Side-chain substitutions in a minibinder against dihydrofolate reductase

The target is dihydrofolate reductase: MEISLIAAIGKNNEIGLDNKLLWRCKEDFDWFKKHTYNKPVVMGRKTYESIGKPLEGRINIVLSRDESYSPHPSVLVLPSVAAVFSELKKYREVMIIGGANVYKQFMPFANRLYLTELEKEFEADSFFPSFVKEDYRECFGEEGTQDVGFKYEFKVYRKKLSKEGQ

The starting design is an 80-residue minibinder: NDNATAGGITRAELLKILSERAARAYAEDRADIEAAYAASQRGEGTMTREEFERLLAELPELFEQQLRRVRRQVDALMAQ

Co-folded model of the target and the binder:
Amino acid sequence: MEISLIAAIGKNNEIGLDNKLLWRCKEDFDWFKKHTYNKPVVMGRKTYESIGKPLEGRINIVLSRDESYSPHPSVLVLPSVAAVFSELKKYREVMIIGGANVYKQFMPFANRLYLTELEKEFEADSFFPSFVKEDYRECFGEEGTQDVGFKYEFKVYRKKLSKEGQ
Amino acid sequence: NDNATAGGITRAELLKILSERAARAYAEDRADIEAAYAASQRGEGTMTREEFERLLAELPELFEQQLRRVRRQVDALMAQ
Repeated sequence: MEISLIAAIGKNNEIGLDNKLLWRCKEDFDWFKKHTYNKPVVMGRKTYESIGKPLEGRINIVLSRDESYSPHPSVLVLPSVAAVFSELKKYREVMIIGGANVYKQFMPFANRLYLTELEKEFEADSFFPSFVKEDYRECFGEEGTQDVGFKYEFKVYRKKLSKEGQ
Repeated sequence: NDNATAGGITRAELLKILSERAARAYAEDRADIEAAYAASQRGEGTMTREEFERLLAELPELFEQQLRRVRRQVDALMAQ
């Protein structure tokens, strides 16, 4: 079972403000769907409530310690990272889709990062976890093609062996 | 305490999952180093034989460090 994080990040790792995404475009939506479709997706409660419904064609998991939280019949609510490993161990790849706290909890276990890197600074109150770039190998990179007023790229990073303490 | 559970998984099961992921990372990193050296032998890269041998020699130590991290990660997850 591999753990992958997927996010769009600003120049300073910005991902959100007031429980809303900072940026959207169709190319990024298609990238997100391509890499999450037919896979388990794990998210925080605030991220689920911001989306408002289960993502079609995916197995929806919300990470929450609230045992009474049951937002939708097709959403599996799990209380911990260990529970995610237990319930999802049969899947080849599990996609972590946010928010900041859920990214932070799963970053130590990340095999891949699917990042849309935005060459713009955004006002934000939530951020993607910092990571040591030397611990990763870039396996894919492609420039975005839409005219959104700034440059953006789609990157895939694969975690490699690293020195202890990282 | 390999039979203790957290979220319905034993310490032993969780250790196996995370250790197998580390073993895959070792195999992938070794393959990347070998491919880079092969490309350099064809004139498509800059890796020297000395650099190749050094990088391969480092991997076992990096793998041992990763396995120690895995044990700490398992202990942290079991404590949740």

The site has a hydrophobic patch formed by target V81, F85 and F109, a basic area around target R137 and R158, and a C-terminal loop carrying target L161 and E164. The binder meets it with an N-terminal loop and two helices. Each design below makes one substitution in the incumbent, the best design so far, and is compared with it. All structures and changes in binding are computed predictions, not measurements.

L14K, in binder helix 1, scores far below the starting design. The leucine rests against target F85, whereas with lysine the binder cannot be placed on the target with any confidence. Burying a charge beside an aromatic ring, with no acidic partner, is probably too costly. L14 stays.

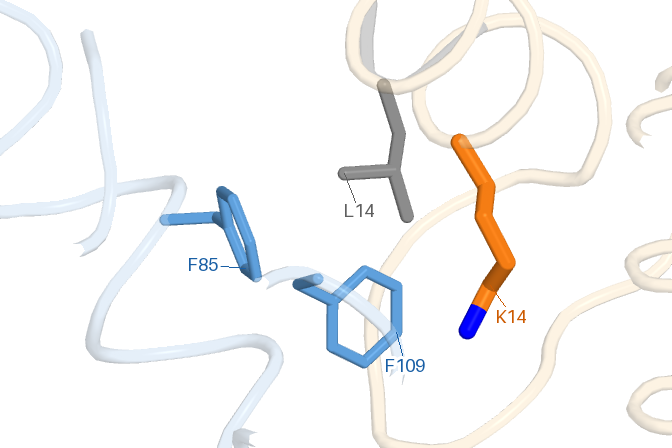
L14K beside target F85 and F109, with the old side chain in gray, the new one in orange and target residues in blue. Dashes in these pictures mark polar contacts in a single prediction; the text follows the consensus of the predictions, so the two can differ.

A6V, in the binder's N-terminal loop, is predicted to strengthen binding. Alanine and valine both only graze target A82, so the contacts do not explain the gain. Valine branches close to the backbone and may restrict the loop to a useful shape. This design becomes the incumbent, and V6 is carried forward.

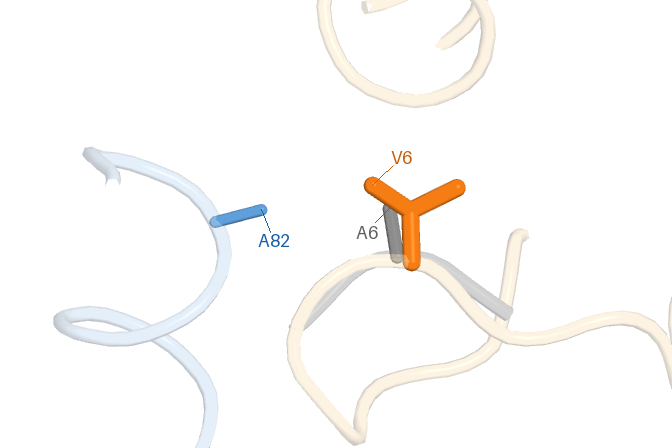
A6V beside target A82.

Q66L, in helix 2, is predicted to weaken binding sharply. Leucine lies against target L161 just as glutamine does, but elsewhere binder I9 loses target F85, binder A25 loses target L161, and the salt bridge from binder E13 to target K89 disappears. Binder E28 also approaches the like-charged target E2. Although leucine looks a natural match for a hydrophobic neighbor, it seems to shift how the whole binder sits. Q66 is kept.

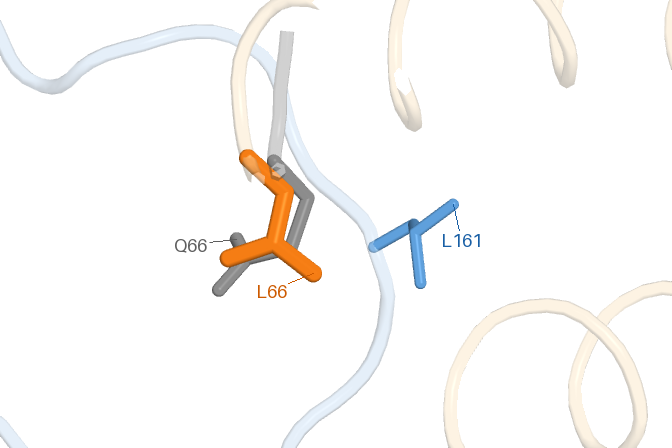
Q66L with target L161.

With V6L in the loop, the design scores far below the incumbent. Leucine makes fuller contact with target A82 than valine does, yet binder G8 loses its backbone hydrogen bond to target S86, and binder I9 comes off target F85. The larger side chain probably gains its own contact by displacing its neighbors. V6 remains.

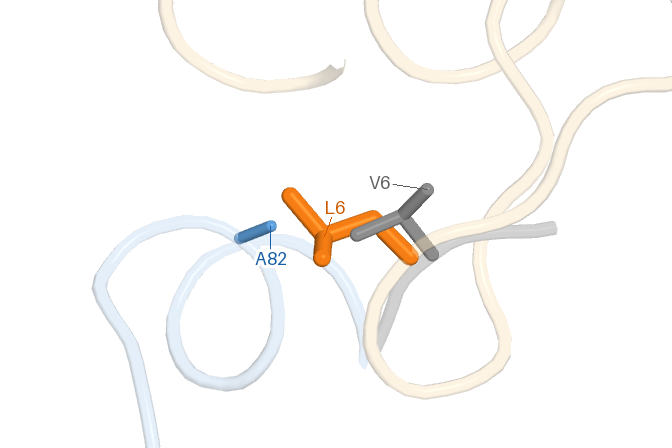
V6L next to target A82.

R68F, in helix 2, leaves predicted binding about the same. The arginine forms a salt bridge with target E164, while phenylalanine finds no lasting partner, and binder E28 moves near target E2. The bridge appears dispensable, perhaps because binder R72 also pairs with target E164. The substitution is not adopted.

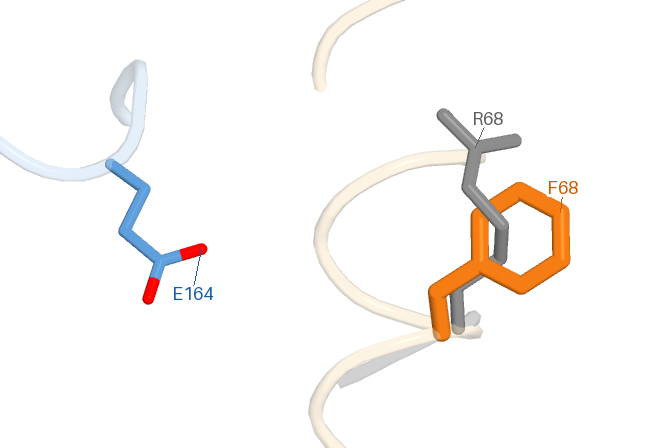
R68F with target E164.

R21T, in helix 1, scores about level with the incumbent. Arginine lies against target F109 and hydrogen-bonds to its backbone and to target N111, while the short threonine only brushes target M1 and N111. Meanwhile, binder R24 settles against target E2 and binder D29 gains a salt bridge to target R158, which may offset the loss. The incumbent is unchanged.

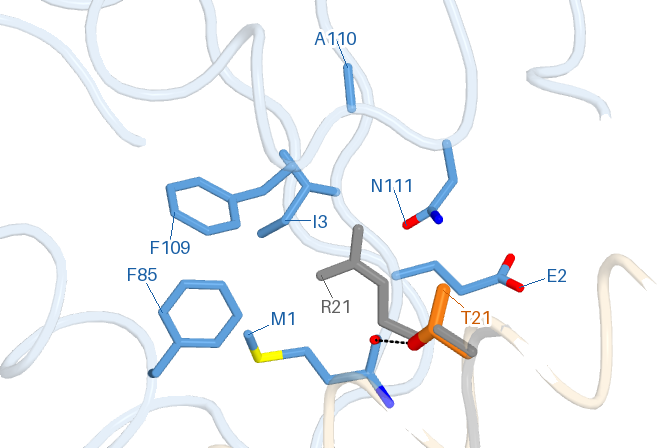
R21T among target residues including M1, E2, F109 and N111.

Y26F, also in helix 1, makes little difference to predicted binding. Either ring sits against target L161, which suggests that the ring supplies the contact and the tyrosine hydroxyl adds little. Y26 is retained.

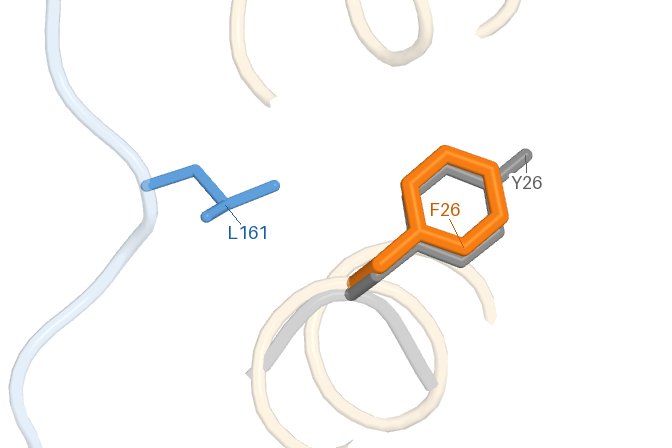
Y26F beside target L161.

V6M, back in the loop, scores below the incumbent. Methionine, like valine, makes only glancing contact with target A82, so the contacts offer no clear cause. Taken with alanine and leucine, the result suggests that this position suits a compact, branched side chain better than a smaller or longer one. V6 stays.

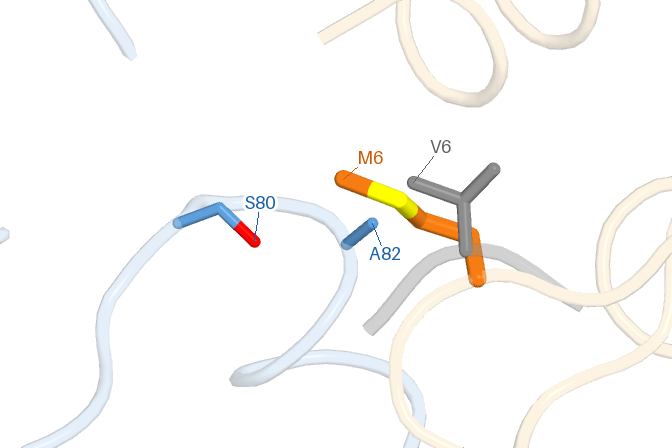
V6M with target S80 and A82.

I9K, in the same loop, is predicted to weaken binding. Isoleucine nestles against target A82, F85 and S86. Lysine holds no stable contact with the target, and the backbone hydrogen bond from binder G8 to target S86 goes too. I9 probably anchors the loop to the hydrophobic patch, a job for which a flexible, charged side chain is poorly suited, and it is kept.

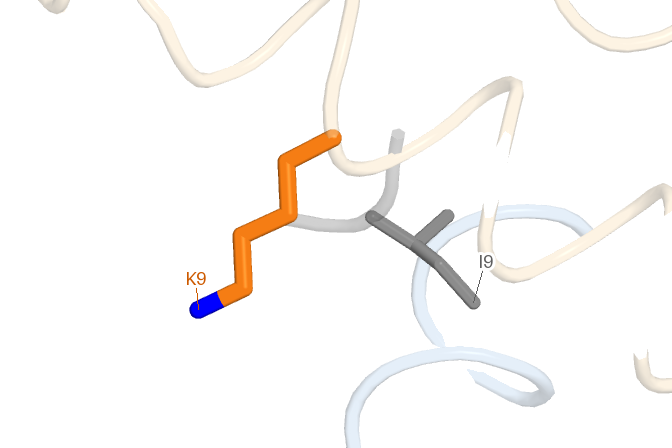
I9K, with the old binder laid onto the new pose.

The design carrying L77F, in helix 2, scores below the incumbent. Leucine spans target V81, F85 and F109, and phenylalanine trades target F85 for A82. Binder L18 also loses target F85, and binder L62 loses target S162. New contacts from binder R21 to target N111 and binder D29 to target R158 do not make up the difference. The rigid ring seems to fit the patch less well, so L77 stays.

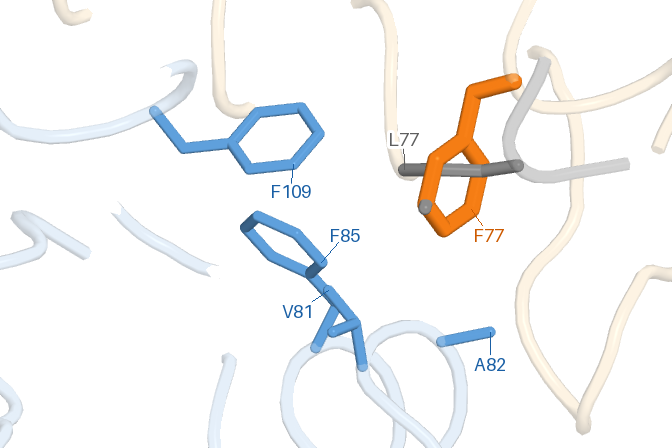
L77F with target V81, A82, F85 and F109.

For D32Q, in helix 1, the prediction is weaker binding. Aspartate forms salt bridges with target R137 and R158, while neutral glutamine merely rests against target R137. Binder D29 picks up a bridge to that arginine, but binder R69 loses its hydrogen bond to the backbone of target S162. The negative charge of D32 appears to matter in this basic area, and it is retained.

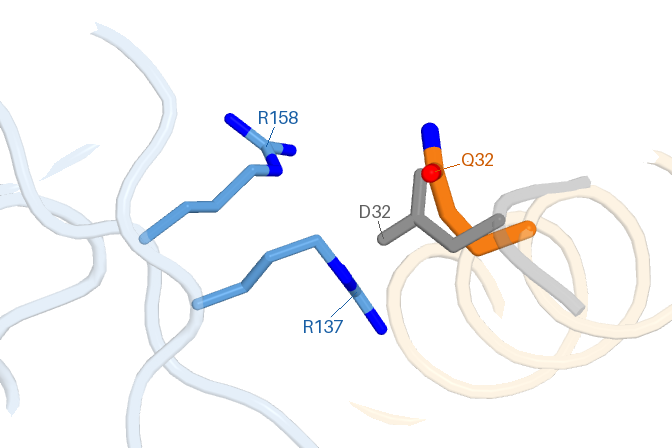
D32Q with target R137 and R158.

L77E, in helix 2, is predicted to weaken binding. Glutamate touches target V81 and A82 and hydrogen-bonds to the backbone of the latter, but gives up leucine's contacts with target F85 and F109. Binder Q80 gains a hydrogen bond to target R65, and binder R21 leans on target N111. These additions apparently cannot replace nonpolar cover on the rings. Both replacements for L77 lose target F85, and the leucine remains.

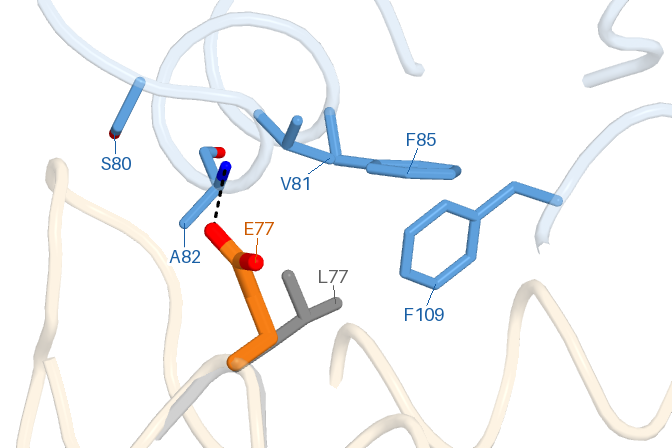
L77E among target residues including V81, A82, F85 and F109.

E28K reverses a charge in helix 1 and scores below the incumbent. Glutamate lies along target R158 in a salt bridge, whereas lysine hardly reaches it. The bridge from binder E13 to target K89 is lost as well. Replacing attraction to an arginine with repulsion is the likely cause, and E28 is kept.

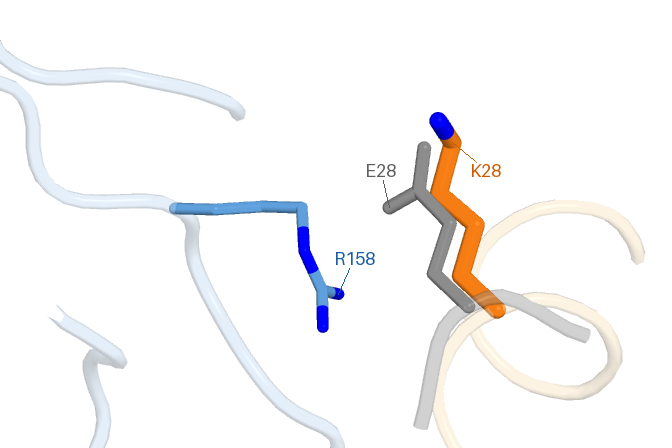
E28K next to target R158.

One position along, D29Q is predicted to weaken binding. Glutamine keeps aspartate's hydrogen bond to the backbone of target L161, though it rests on that leucine instead of target K160. Around it, binder E28 no longer lies snugly against target R158, binder D32 loses its bridge to the same arginine, and binder R69 loses its bond to the backbone of target S162. The short, acidic D29 may help hold this polar network in register, and it stays.

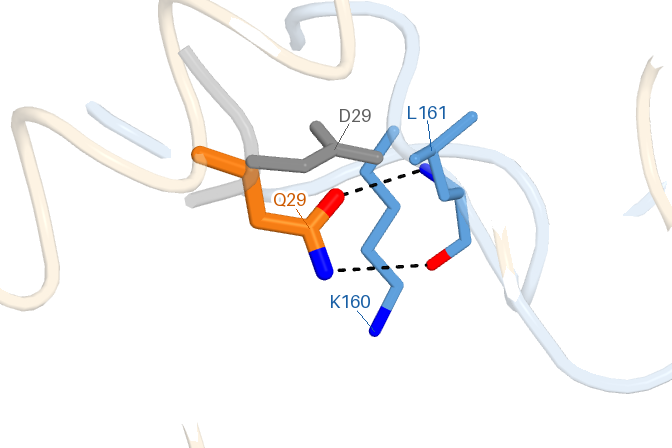
D29Q with target K160 and L161.

L18V, in helix 1, scores below the incumbent. Leucine reaches both target F85 and F109, but valine reaches only the latter. Binder R21 also loses its hydrogen bond to target N111, while binder R24 and Q73 gain contact with target E2 and P108, respectively. Valine is probably too short to span the rings, and it is generally less favorable in a helix. L18 is retained.

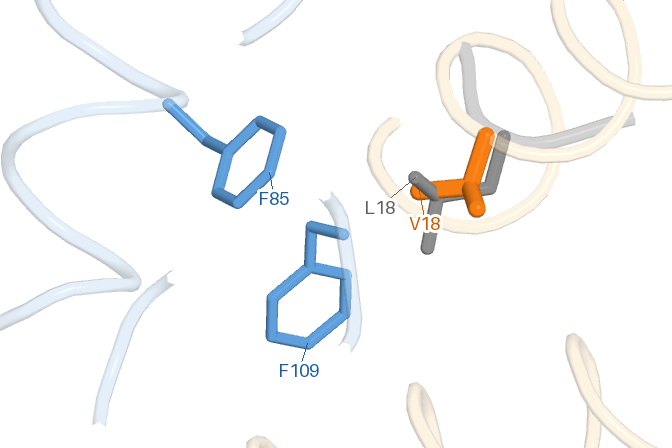
L18V beside target F85 and F109.

A25V, in helix 1, scores about the same as the incumbent. Valine adds target K160 to alanine's contact with target L161, and binder R21 settles against target N111. However, binder E28 loses its close fit with target R158 and nears the acidic target E2. The gains and losses may cancel, and A25 remains.

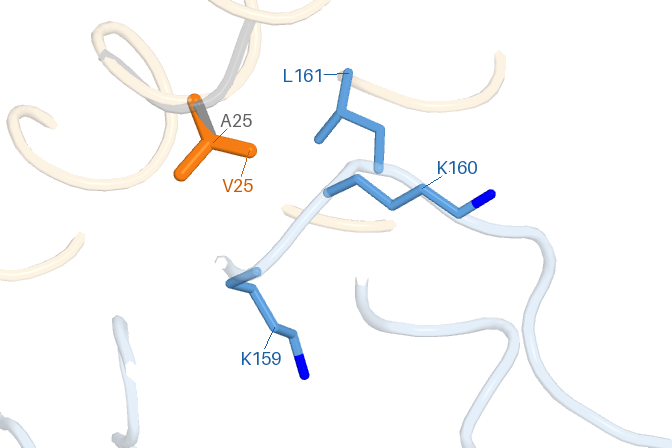
A25V with target K159, K160 and L161.

R21Q, in helix 1, is predicted to strengthen binding. Glutamine gives up arginine's contacts with target F109 and its hydrogen bond to target N111. It instead lies against that asparagine and hydrogen-bonds to the backbone of target M1, while binder D29 gains a salt bridge to target R158. That bridge also appears with threonine, which brings no net gain, so it is unlikely to be the whole explanation. A mid-length amide may fit more easily than arginine while reaching partners that threonine only skims. This design becomes the incumbent.

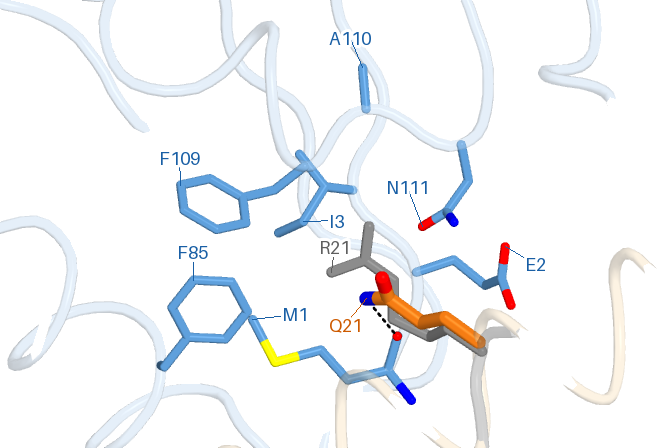
R21Q among target residues including M1, E2, F109 and N111.

The best design overall carries A6V and R21Q. It scores far above the starting design, and its interface is predicted with confidence.

Its sequence is: NDNATVGGITRAELLKILSEQAARAYAEDRADIEAAYAASQRGEGTMTREEFERLLAELPELFEQQLRRVRRQVDALMAQ

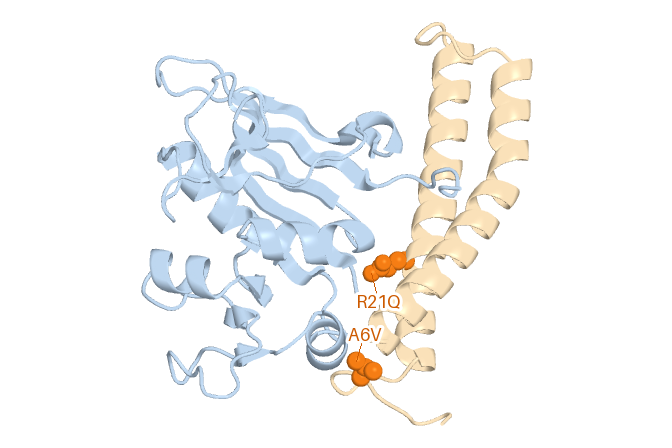
The final complex, with the target in pale blue, the binder in pale orange and the side chains that differ from the start as orange spheres.

Against this target, the predictions favor well-fitted aliphatic side chains over the patch around target F85 and F109: isoleucine at binder position 9 and leucine at 14, 18 and 77. They disfavor lysine at 9 or 14, the shorter valine at 18, and either phenylalanine or glutamate at 77. Facing target R137 and R158, they favor the acidic binder residues E28, D29 and D32 over the neutral or positive replacements tried.

Elsewhere on the binder, the predictions favor a compact valine at 6 over alanine or the longer leucine and methionine, and glutamine at both 21 and 66. Valine at 25 and phenylalanine at 26 or 68 are tolerated without predicted benefit. The change to be wary of is one that looks attractive locally, such as leucine at 6 or 66, but costs the binder contacts elsewhere, especially around target F85.